# Designing a minibinder for EutN

The target was the bacterial ethanolamine utilization protein EutN.

Target sequence: MQIGRVIGTVVATRKDERLTGCKLMVTQPLNLDFKPSGNPLITVDTVGAGIGEIVIYSRGAAARLAADRLQAPIDAAIVGIVDNVDVYREYMND

Starting binder sequence: SPHLSPLELFFIRLAELERNPNPLTIREFRTAVERLAETFKNEKSKKTIRRVADQVIREALAAQ

All structures and binding effects described here are computed estimates, and none has been tested by experiment.

## The central loop and helix 3

Round 1 made the change F40D in the binder's central loop, where F40 lay against the target's G80 and I81. The predicted effect was negative, and the variant could not be placed reliably on the target. Aspartate probably suited this nonpolar patch poorly, since burying a charge means stripping away its water.

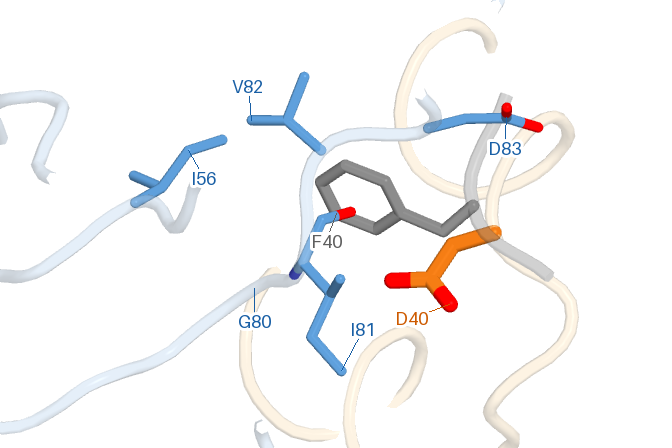
F40D beside target G80 and I81, with the old side chain in gray, the new one in orange and target residues in blue. Only one of the repeated predictions is pictured each time, with dashes for its possible hydrogen bonds; the text follows the consensus of the predictions, so the two can differ.

Round 2 combined S45Q+R51Q+E59F in helix 3. S45 and R51 had hydrogen-bonded to the target backbone at I81 and L65, respectively, while E59 grazed target A61 and A62. A large predicted loss followed, with no dependable binding arrangement. Glutamine can donate hydrogen bonds, but its different reach may have disrupted the original ones. No single change could be blamed.

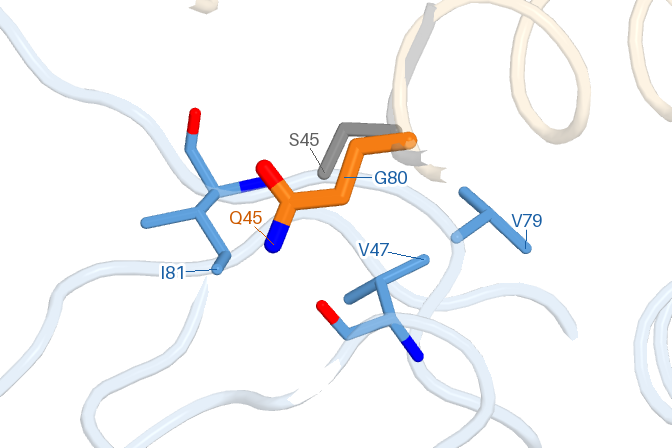
S45Q near target V47, G80 and I81, with the variant overlaid on the parent's pose.

## Helix 1 and its neighboring loops

In round 3, F10W enlarged a helix 1 side chain that rested on target M1. The predicted effect was strongly negative, and the binder's position became uncertain. The larger indole ring may not have fitted beside the target's N-terminus.

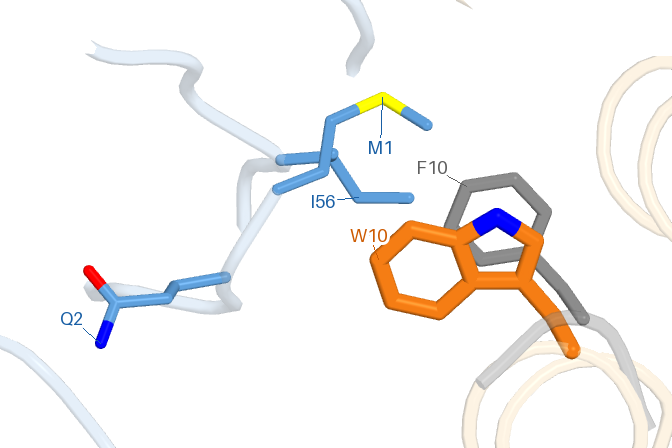
F10W near target M1, Q2 and I56.

Round 4 tried F10I+F40R, replacing the rings that touched target M1 and target G80 and I81, respectively. This brought a large predicted loss and no trustworthy model of the complex. Branched isoleucine could have covered M1 less well, or arginine could have brought charge into a nonpolar contact; the pair did not separate these possibilities.

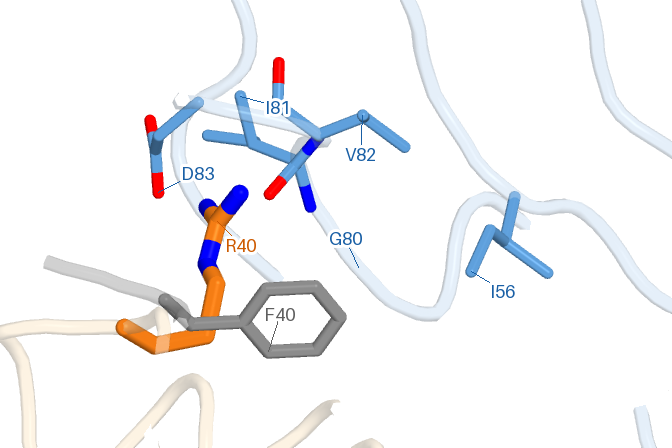
F40R near target G80, I81 and V82, with the variant superimposed on the parent's pose.

Round 5 tested H3N in the N-terminal loop, where H3 only brushed target Y91. The predicted effect was neutral, and the parent sequence was retained. Asparagine made the same glancing contact, suggesting that little depended on this side chain.

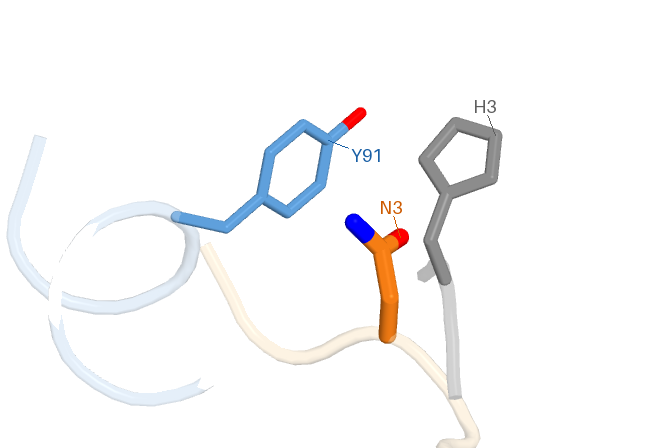
H3N beside target Y91.

The change in round 6, F11Y, added a hydroxyl to a helix 1 ring nestled against target M1, Q2, I3 and L32. The result was a predicted loss, with no well-defined placement. The hydroxyl may have lacked room or a hydrogen-bonding partner in this largely hydrophobic site.

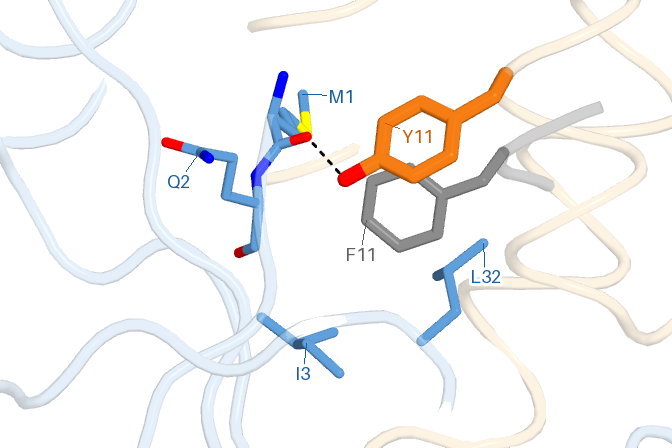
F11Y among target M1, Q2, I3 and L32.

Round 7 introduced S5D just before helix 1, where serine lay against target Y88. The predicted effect was strongly negative, and the complex could not be modeled with confidence. A carboxylate may have been harder to accommodate beside the aromatic ring than a small, neutral side chain.

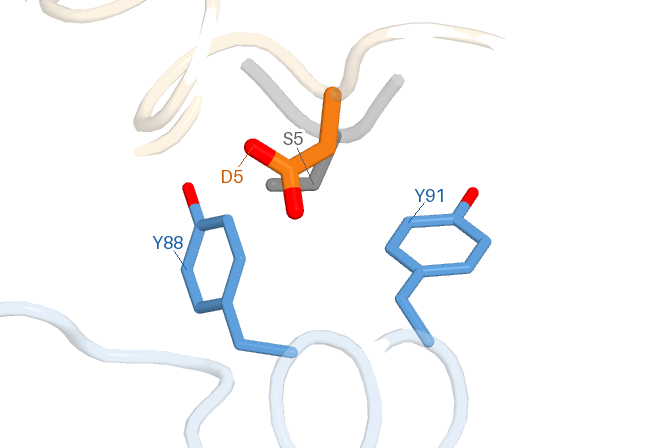
S5D near target Y88 and Y91.

Round 8 paired L7K+F40L. L7 of helix 1 sat among target I3, F34, I56 and V82, and F40 covered target G80 and I81. The pair gave a predicted loss and left the binding mode unresolved. Lysine's charge within a hydrophobic cluster was the likelier cause, since F40L preserved nonpolar character, but neither change was tested alone.

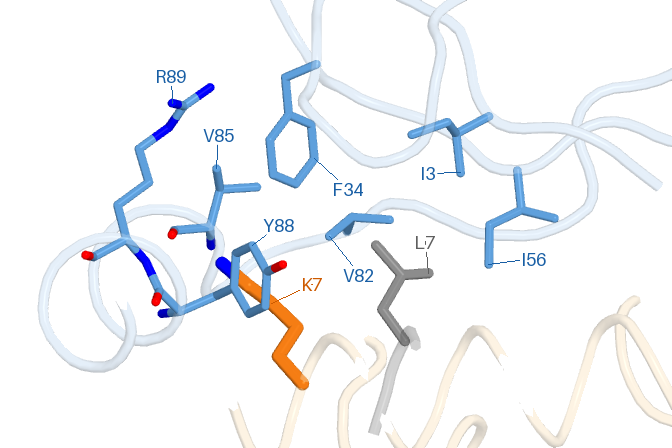
L7K near target I3, F34, I56 and V82, with the variant overlaid on the parent's pose.

## Helix 3 and the edges of the interface

Round 9 made R51K in helix 3, where arginine hydrogen-bonded to the backbone of target L65. The predicted effect was positive, and this variant became the parent sequence. K51 kept the hydrogen bond and also settled against L65, while binder E8 gained contact with target M92. Lysine's slimmer tip may have let its aliphatic stem approach the leucine more closely.

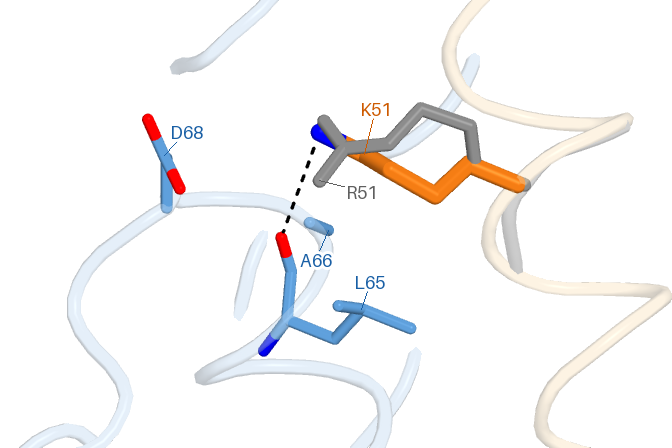
R51K near target L65, A66 and D68.

Round 10 combined S5T+T48M. In the current parent, S5 touched target Y88 and Y91, and T48 of helix 3 touched target V47, A66 and V79. A large predicted gain resulted, and both changes were carried forward with K51. T5 retained contact with Y91, M48 met the same residues as T48 had, and binder E59 gained a hydrogen bond to the backbone of target A62. Flexible methionine plausibly filled the hydrophobic patch better than short, polar threonine, although its contribution was not isolated.

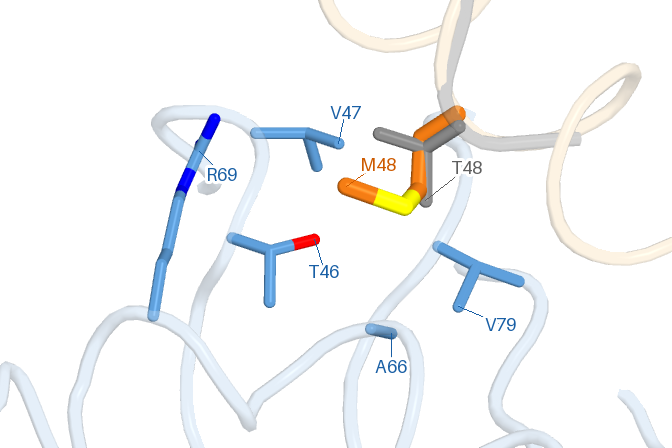
T48M near target V47, A66 and V79.

Round 11 tested K41F+V52A+E59N. In the central loop, K41 lay against target D83 and bonded to it through the binder backbone. In helix 3, V52 touched target M1 and V79, and E59 bonded to the backbone of target A62. The predicted effect was strongly negative, with no reliable docking arrangement. Removing a positive charge near D83, shrinking a hydrophobic contact and shortening a hydrogen-bonding side chain could each have contributed.

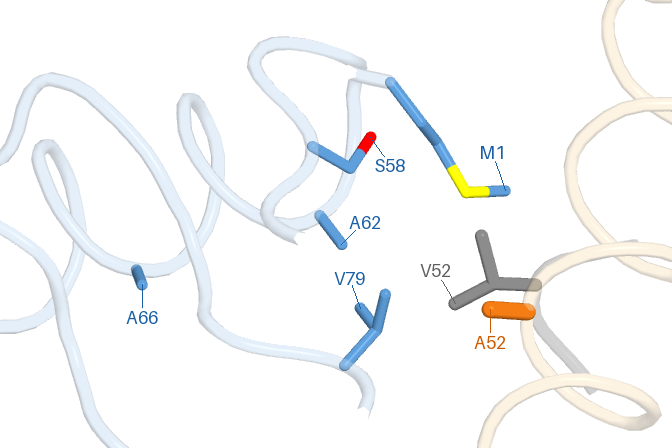
V52A near target M1, A66 and V79.

In round 12, S1L+P6F+E59Y placed larger side chains at the periphery. S1 had skimmed target Y91, P6 at the start of helix 1 had no consistent target contact, and E59 bonded to the backbone of target A62. The outcome was a large predicted loss and an uncertain binding position. The E59 bond may have been broken, or losing proline may have altered the start of the helix.

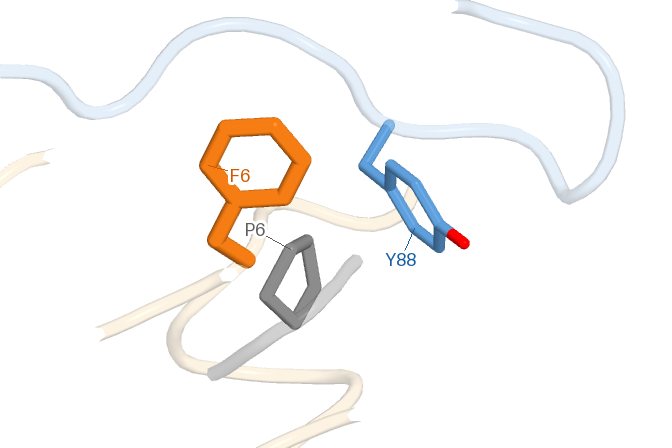
P6F near target Y88.

## Helix 2, the central loop and the hydrophobic core

Round 13 made L36F in helix 2, where leucine only lightly touched target I56 in the current parent. The predicted effect was negative. F36 made firmer contact with I56, but binder L7 lost its contacts with target F34 and I56. The ring apparently crowded its neighbor, so improving one contact came at the expense of others.

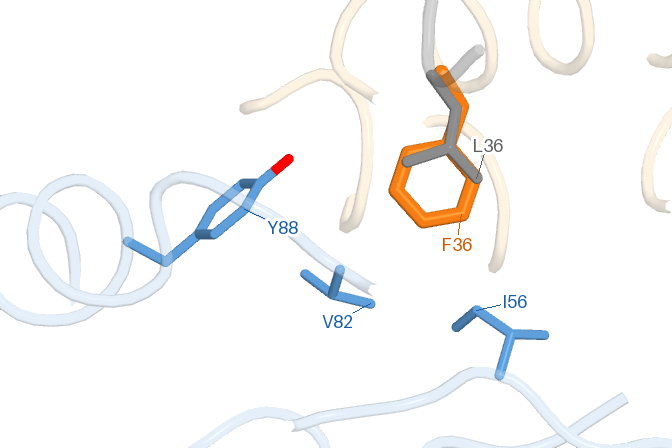
L36F near target I56, V82 and Y88.

Round 14 paired K41R+K51A. K41 contacted target D83, including through a backbone hydrogen bond, and K51 lay along target L65. The pair produced a large predicted loss. R41 formed a salt bridge with target E53, A51 scarcely reached L65, and the binder shifted. Binder S45, I49 and V52 found new contacts, but S45 lost its bond to the target's I81 backbone, and binder M48 and Q55 lost target A66 and A62, respectively. The salt bridge evidently did not compensate for unseating helix 3, whichever change caused the shift.

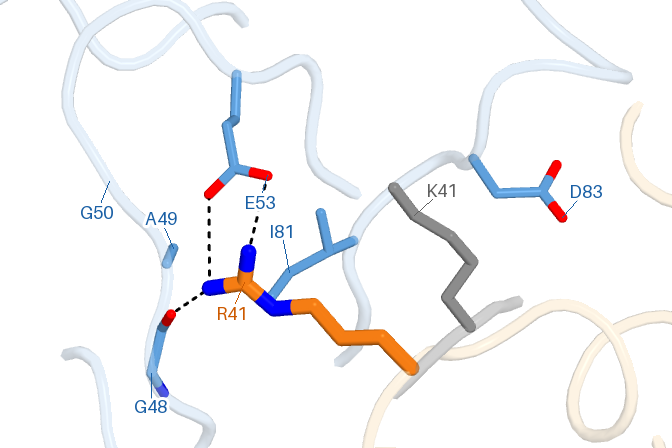
K41R near target E53, I81 and D83.

Round 15 tried F11S+F40I, replacing the ring against target M1, Q2, I3 and L32 and the ring against target G80 and I81. A predicted loss followed. S11 kept only L32, and I40 just grazed target I81 and D83. Binder I49 and V56 gained contacts with target G80 and M1, respectively, but these probably could not replace the surface that the rings had covered.

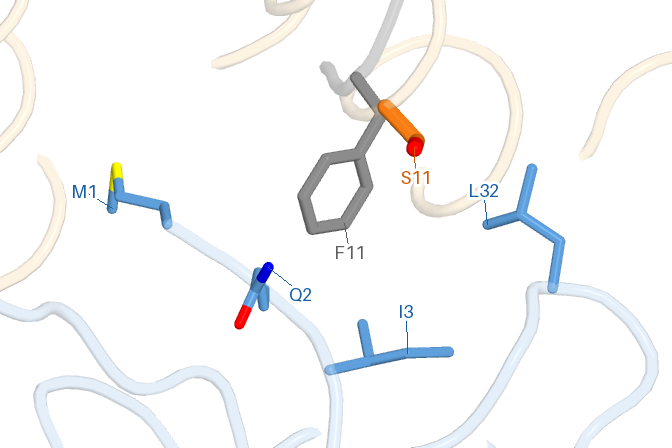
F11S among target M1, Q2, I3 and L32.

Round 16 combined N20D+F40L+A53S. Neither N20, in a binder loop, nor A53, in helix 3, had a lasting target contact, while F40 rested on target G80 and I81. The predicted effect was positive, and all the changes were kept. D20 still made no steady contact, S53 brushed target M1, and L40 lightly touched target I56, G80, I81 and V82.

Binder K41 gave up packing against target D83 and instead lay against I81, formed a backbone-to-backbone hydrogen bond with it, and made a salt bridge with target E53. Binder E59 lost its bond to target A62. The smaller leucine may have let the loop settle closer, though credit could not be assigned to one change. This result also pointed toward L7K as the cause of the predicted loss in round 8.

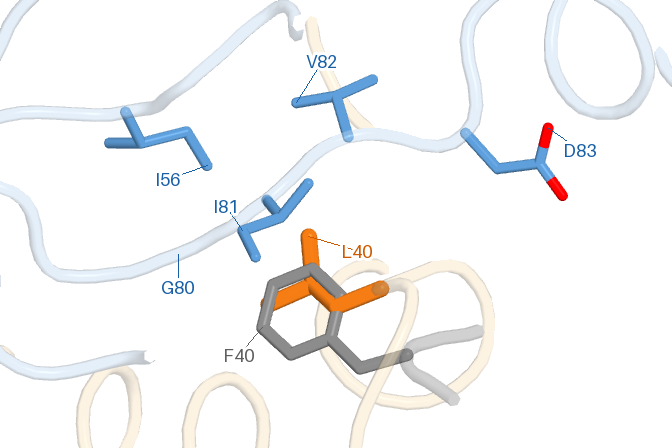
F40L near target I56, G80, I81 and V82.

## The interface as a whole

The best design came from round 16 and carried S5T+N20D+F40L+T48M+R51K+A53S. It showed a large predicted gain over the starting binder, and its interface was modeled with confidence.

Final binder sequence: SPHLTPLELFFIRLAELERDPNPLTIREFRTAVERLAETLKNEKSKKMIRKVSDQVIREALAAQ

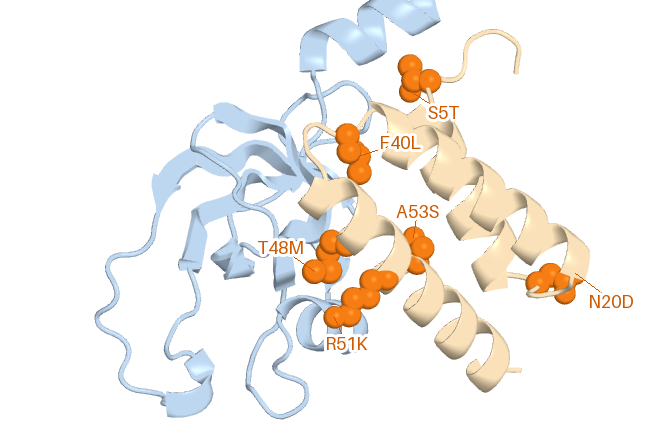
The final complex, with the target in pale blue, the binder in pale orange and side chains that differ from the start as orange spheres.

The predictions favored closely fitted hydrophobic side chains on helices 1 and 2: binder L7 against target I3, F34, I56 and V82, F10 and F11 around target M1, and L36 beside target I56. On helix 3, the best design placed M48 over target V47, A66 and V79, I49 against I56, V52 against M1 and V79, and K51 and Q55 along L65.

The favored polar contacts centered on the target backbone, with binder N42 bonding to V47 and both K41 and S45 bonding to I81. Binder K41 also paired with target E53, although round 14 showed that such a salt bridge did not ensure a predicted gain.

The predictions argued against aspartate at binder positions 5 and 40, larger rings at 10 and 36, and tyrosine at 11. Combined changes also cast doubt on charge at 7 and small side chains at 11, 51 and 52. Overall, they favored a small, neutral residue at 5, a nonpolar one at 40, and enough hydrophobic bulk to cover the target without displacing neighboring contacts.